Client: The target is an ABM domain-containing protein from Nocardioides, or possibly one domain of it.

Target sequence: MYQSAGGTVDDQAHDRTDDGDNDDTVATDASGVLYARTWRLQVDAAPDREAIDMMLDLLLPEVAALPGYRGATMLMDRGSHELCATVYWASLEELEASRTRETNAATGAFVIAAGNRMVTGVHDVVFNVPAPAMANRSLGRD

Starting minibinder: MAMTRKEKIARLRELFRKEIDGSEESIKAVENGNFPEMSPEFKELARELRDGSRSPFFREFFRRILGE

Predicted structure:
Amino acid sequence: MYQSAGGTVDDQAHDRTDDGDNDDTVATDASGVLYARTWRLQVDAAPDREAIDMMLDLLLPEVAALPGYRGATMLMDRGSHELCATVYWASLEELEASRTRETNAATGAFVIAAGNRMVTGVHDVVFNVPAPAMANRSLGRD
Amino acid sequence: MAMTRKEKIARLRELFRKEIDGSEESIKAVENGNFPEMSPEFKELARELRDGSRSPFFREFFRRILGE
């Protein structure tokens, strides 16, 4: 499973040196090397549609315009209401450079809503495999 | 000012960027859920967005930002 990204070559020093020069993948090909910042936080209730729209309107314009942005997801545990927001990046350098803007947008939108503990993390994406039948197809299912 | 909701949110994003961004200390504080004192313009927009919404989550979000 470590090969879902088609060559997740992930030692930290290697990523910082190589991502500017030798990025051998694009995330849309499912073989792209990706990195992620996560926020996990507890909320009192599931965000409603209006809240989700507001969070996206606050977050995406700031983050999606930054170099290296490769997408975002938000998951909520159906039982505990823990939210896990993830933003994906093409390189660690770009992930680090985004921290201020990402913090303003994501943390402002999420942590204030929770009003308490947020756990942040930086990750190598070990694999990210879209369904094989979807290669080169845009998912416009919104 | 007769701003649309989208224009208010866009202005709010600008104010977030200007009023929170800067020092490592400020970024760390926001990451821990501690927002600085926001400007009067920010607070006015946040109140307008809060008051125009029926969403409990949306209203609570702005309540926490406003420190109310």

Consultant: All structures and binding effects here are predicted by computation, not measured.

Client: What does the substitution E31F do, in the binder's second helix?

Consultant: Glu31 forms a salt bridge with the target's Arg99 and touches Met118. Modelled binding stays about level. Phe31 lies against Thr107, Val111 and Met118, so nonpolar contact may simply offset the lost charge pair. The starting design remains the template, the best so far.

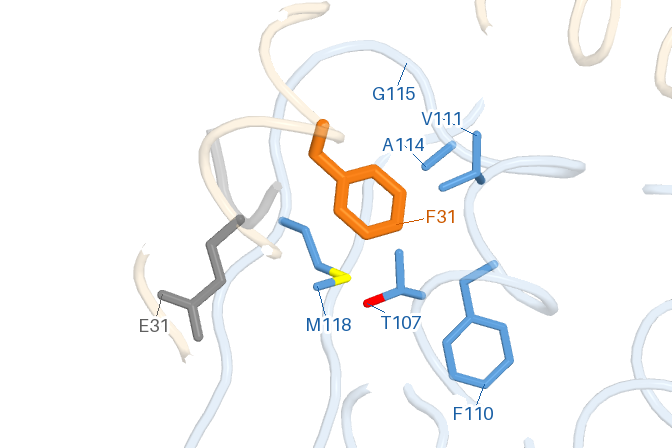
E31F near Thr107, Val111 and Met118, with the old binder overlaid on the new pose, the old side chain gray, the new one orange and target residues blue. Each close-up shows one of several predicted models, with close polar atoms joined by dashes; a bond that most other predictions lack is treated as absent in the text.

Client: And F62I, in the fourth helix?

Consultant: Phe62 rests on the target's Met54. The prediction hardly moves, so the template stands. Ile62 makes no lasting contact, suggesting that this ring contributes little.

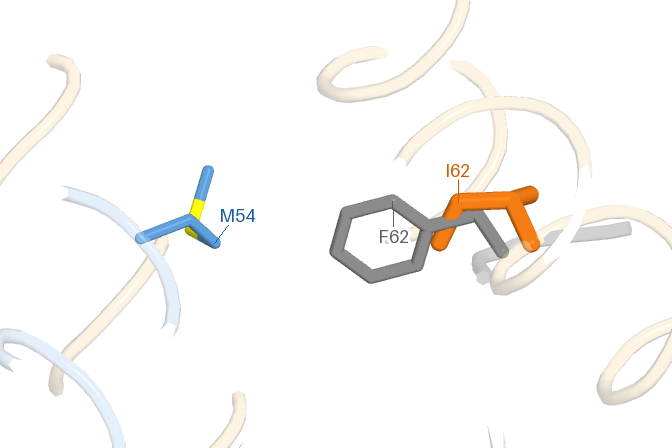
F62I beside the target's Met54.

Client: What about I27S with F61W?

Consultant: Ile27, in the second helix, touches the target's Thr100 and Thr103; Phe61, in the fourth, meets Met54, Ala109, Ile112 and Ala113. This candidate outperforms the template in silico and replaces it. Ser27 has no stable contact, while Trp61 reaches Ala51 and Met55 as well as Met54, Ile112 and Ala113. The binder's Arg64 also pairs with Asp44, though its Glu24 loses Arg99. The larger ring may fill the nonpolar patch better, but this pair cannot separate the two effects.

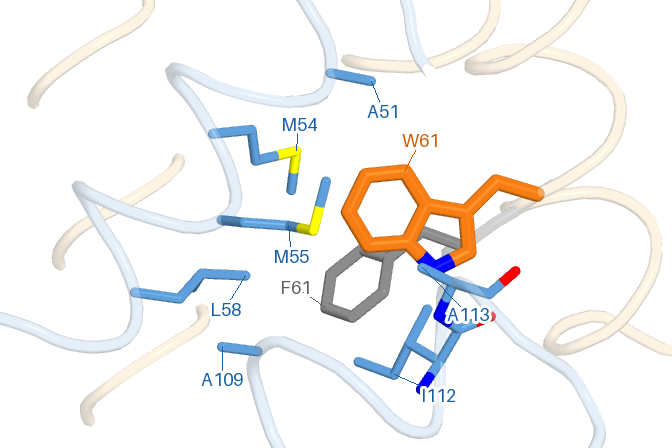
F61W among the target's Ala51, Met54, Met55, Ile112 and Ala113.

Client: How does F16E with V30L fare?

Consultant: Phe16, in the first helix, lies on the target's Thr107 and Gly108, and Val30, in the second, also touches Thr107. The modelled interaction gets far weaker, and no reliable pose emerges. Burying a carboxylate or crowding the target helix with leucine could each be responsible.

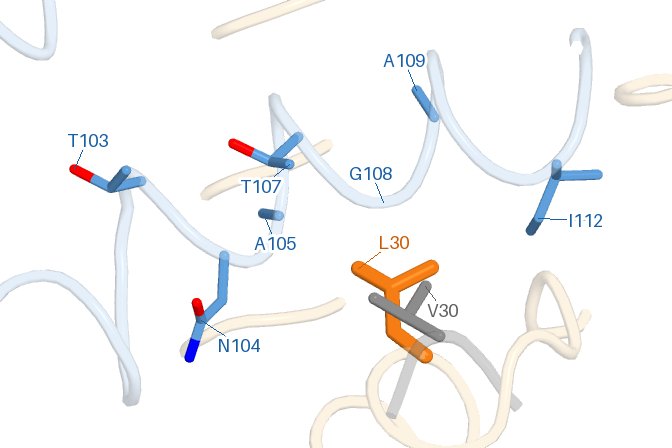
V30L near the target's Asn104, Thr107 and Gly108.

Client: Suppose the candidate carries R13L and R64D?

Consultant: Arg13, in the first helix, hydrogen-bonds to the backbone of the target's Asp57, touches Leu58 and Pro61, and pairs with Glu62. Arg64, in the fourth, pairs with Asp44 and bonds to the Ala114 backbone. The candidate underperforms in silico. The binder shifts, with Leu13 against Leu58, Leu59 and Phe110, and Asp64 paired with Arg117. These contacts apparently cannot replace what the arginines supply, though neither substitution can be blamed alone.

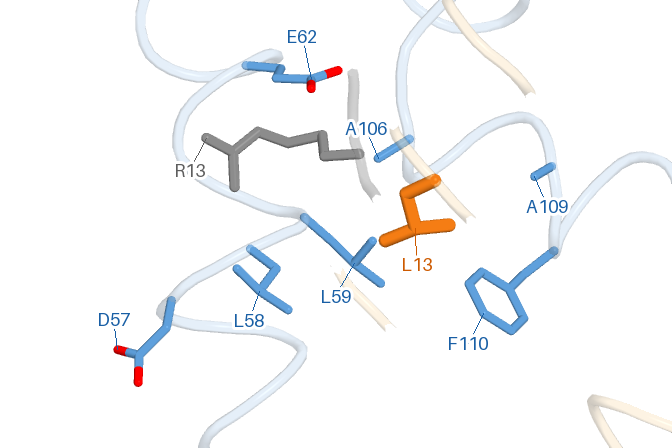
R13L near the target's Leu58, Leu59, Glu62 and Phe110.

Client: What happens with F16Y and D21E, both in the first helix?

Consultant: Phe16 sits on the target's Thr107 and Gly108, while Asp21 only grazes Asn104. Predicted binding falls sharply, leaving no trustworthy pose. Position 16 may dislike polar groups, which would also fit the glutamate result, but both candidates carry a second substitution.

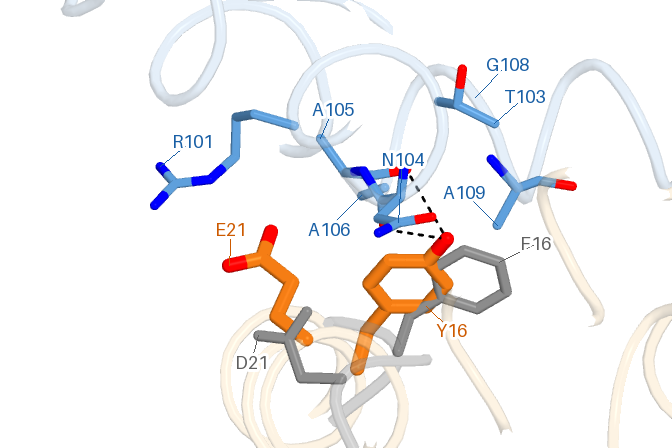
F16Y and D21E near the target's Arg101, Asn104 and Gly108.

Client: And I20L, in that same helix?

Consultant: Ile20 just brushes the target's Asn104. The modelled interaction gets weaker. Leu20 touches Asn104 and Thr107 and adds a backbone hydrogen bond to Asn104, so the contacts do not explain the loss.

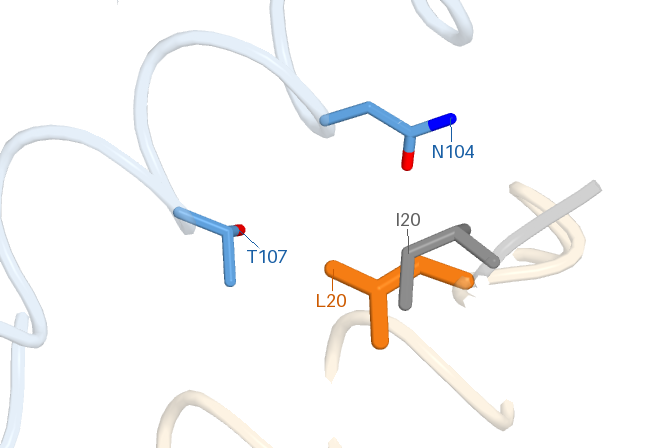
I20L beside the target's Asn104 and Thr107.

Client: What comes of R13E with R64A?

Consultant: These arginines pair with the target's Glu62 and Asp44, respectively, and both bond to its backbone. This candidate underperforms badly in silico and has no dependable pose. Neither salt bridge can form, and Glu13 would probably face repulsion from Asp57 and Glu62. Again, the individual effects are unknown.

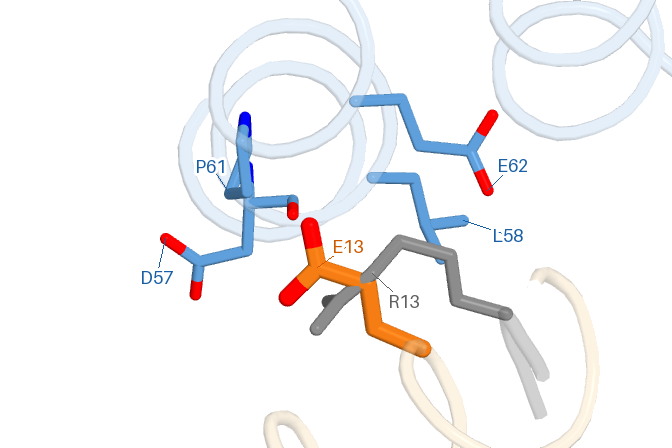
R13E near the target's Asp57, Leu58, Pro61 and Glu62.

Client: How about R17E alone?

Consultant: Arg17, in the first helix, pairs with the target's Glu62 but also sits near the positive Arg101. The modelled interaction becomes much weaker, with no convincing pose. The attraction to Glu62 seems to matter more than any repulsion from Arg101.

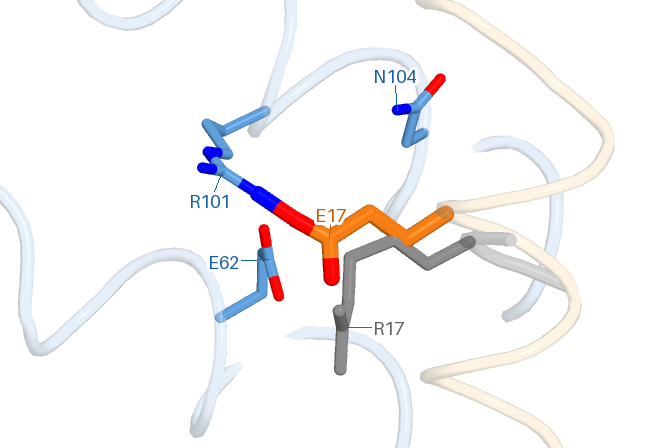
R17E near the target's Glu62, Arg101 and Asn104.

Client: And the shorter acid, R17D?

Consultant: It replaces the same arginine between the target's Glu62 and Arg101. Here too, the candidate falls far below the template in silico. Asp17 sits close to Glu62, turning a salt bridge into a meeting of like charges. Both results suggest that this position needs to avoid negative charge.

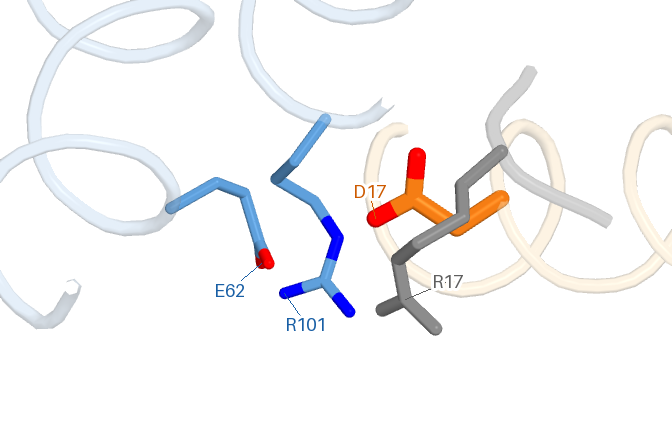
R17D near the target's Glu62 and Arg101.

Client: What does S55T do, in the loop before the fourth helix?

Consultant: Ser55 hydrogen-bonds to the target's Asp48 and touches Glu50. Predicted binding is essentially unchanged, and the template keeps serine. Thr55 preserves the bond to Asp48, so either hydroxyl seems to serve.

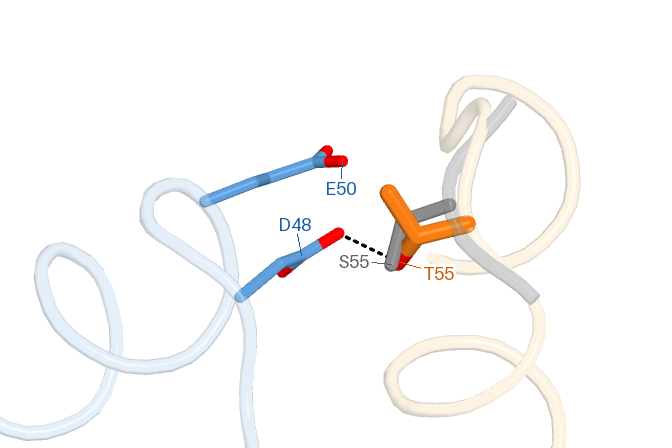
S55T beside the target's Asp48 and Glu50.

Client: And F58V, in the fourth helix itself?

Consultant: Phe58 leans on the target's Glu50 and Met54. With valine the modelled interaction gets stronger, making this the template. Val58 keeps both contacts and adds Ala51, while the binder's Phe57 gains Ala113. A smaller side chain may let the helix settle more snugly.

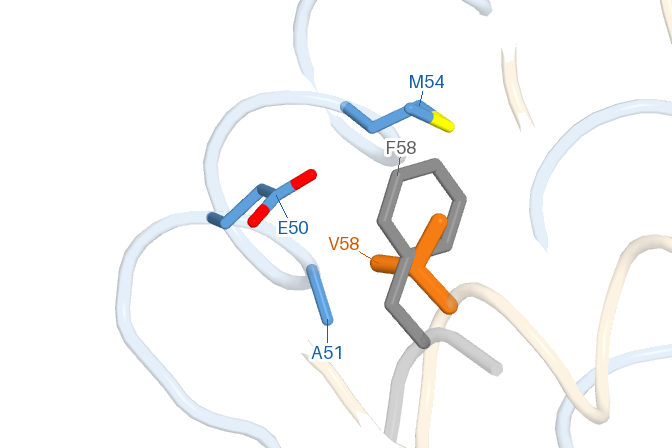
F58V against the target's Glu50, Ala51 and Met54.

Client: What about E31Q?

Consultant: In the current template, Glu31 has no persistent contact with the target. The candidate outperforms in silico, so Gln31 is carried forward. It hydrogen-bonds to Asn104 and the Thr100 backbone and touches Thr103, while the binder's Val30 gains a backbone hydrogen bond to Thr107. An amide can donate hydrogen bonds as well as accept them, which probably suits this polar stretch in a way that glutamate and phenylalanine cannot.

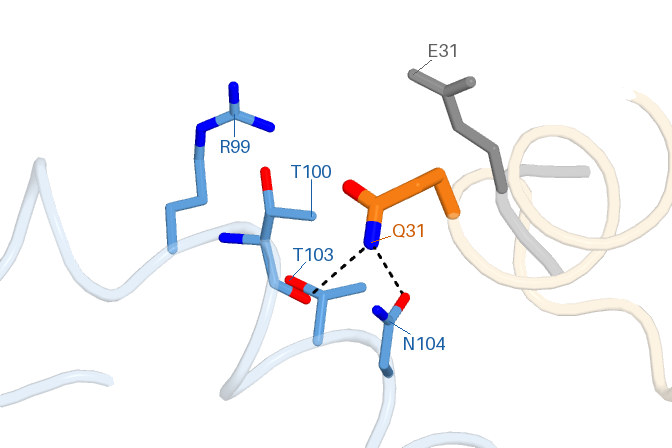
E31Q near the target's Thr100, Thr103 and Asn104.

Client: What if W61F restores the original residue?

Consultant: Trp61 now contacts the target's Met54, Met55, Leu58, Ala109 and Ile112. The reversal underperforms in silico. Phe61 keeps Met54, Leu58 and Ile112 and picks up Ala113, but loses Met55 and Ala109. This isolates a benefit of tryptophan in this template, probably from its broader ring.

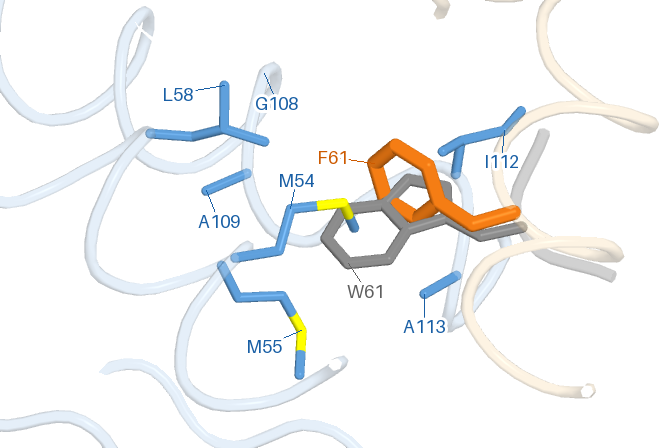
W61F among the target's Met54, Met55, Leu58, Ala109 and Ile112.

Client: How does I20L behave on this template?

Consultant: Ile20 still only skims the target's Asn104. The modelled interaction gets far weaker. Leu20 presses on Asn104, while the binder's Val30 loses that residue and its hydrogen bond to Thr107, and Gln31 loses its bond to Thr100. Leucine's different branching may disturb the second helix's seating, although that is not evident in the earlier candidate.

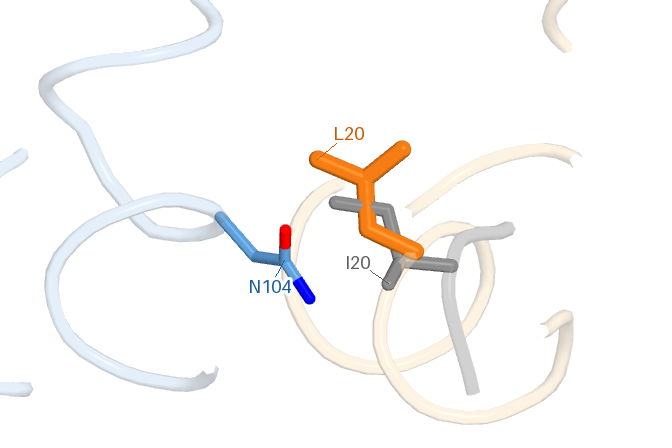
I20L beside the target's Asn104.

Client: And I20L together with G33S?

Consultant: Ile20 has its faint contact with the target's Asn104, and Gly33, in a loop, grazes Thr107 and Val111. The pair underperforms the template in silico. The pose moves, leaving Leu20 on Asn104 and Ser33 barely reaching Ala114. The binder's Val30 again loses its hold, and Lys6 loses its salt bridge to Asp57. Serine may soften the loss, but it does not rescue leucine.

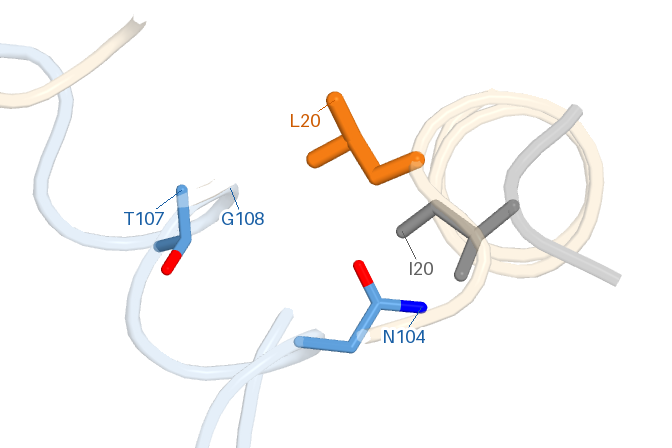
I20L near the target's Asn104, Thr107 and Gly108.

Client: What does F57E do, in the fourth helix?

Consultant: Phe57 nestles among the target's Val43, Ala46, Pro47, Ala51, Met55 and Ala113. Predicted binding drops steeply. Glu57 gives up that packing and lies near the negative Asp48, so lost nonpolar burial and repulsion probably both contribute.

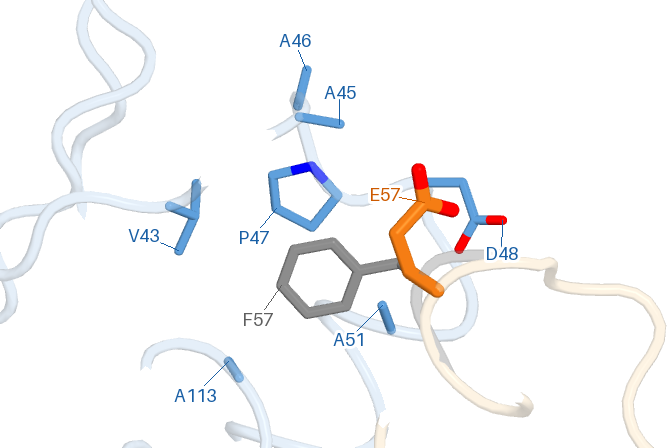
F57E near the target's Val43, Pro47, Asp48, Ala51 and Ala113.

Client: Which design comes out best overall?

Consultant: The template carrying I27S, E31Q, F58V and F61W. It far outperforms the starting design in silico, and its interface is predicted with confidence.

Final sequence: MAMTRKEKIARLRELFRKEIDGSEESSKAVQNGNFPEMSPEFKELARELRDGSRSPFVREWFRRILGE

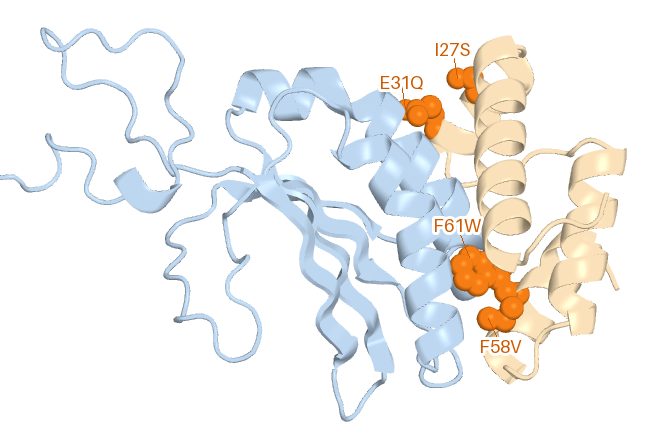
The final complex, with the target pale blue, the binder pale orange and side chains that differ from the start as orange spheres.

Client: So what does this target want from a binder?

Consultant: The predictions favor a nonpolar core on the binder's fourth helix: Phe57 in the pocket by the target's Pro47, a compact Val58 against Ala51, and a broad Trp61 between Met55 and Ile112. Around it, they favor Arg17 facing Glu62 and a neutral Gln31 bonding to Thr100 and Asn104. Paired substitutions also support keeping Arg13, Arg64, Phe16 and Val30, with less certainty about each. Position 55 accepts serine or threonine, and position 62 tolerates isoleucine. The predictions disfavor acids at 17 and 57, and leucine at 20, even where it adds contacts.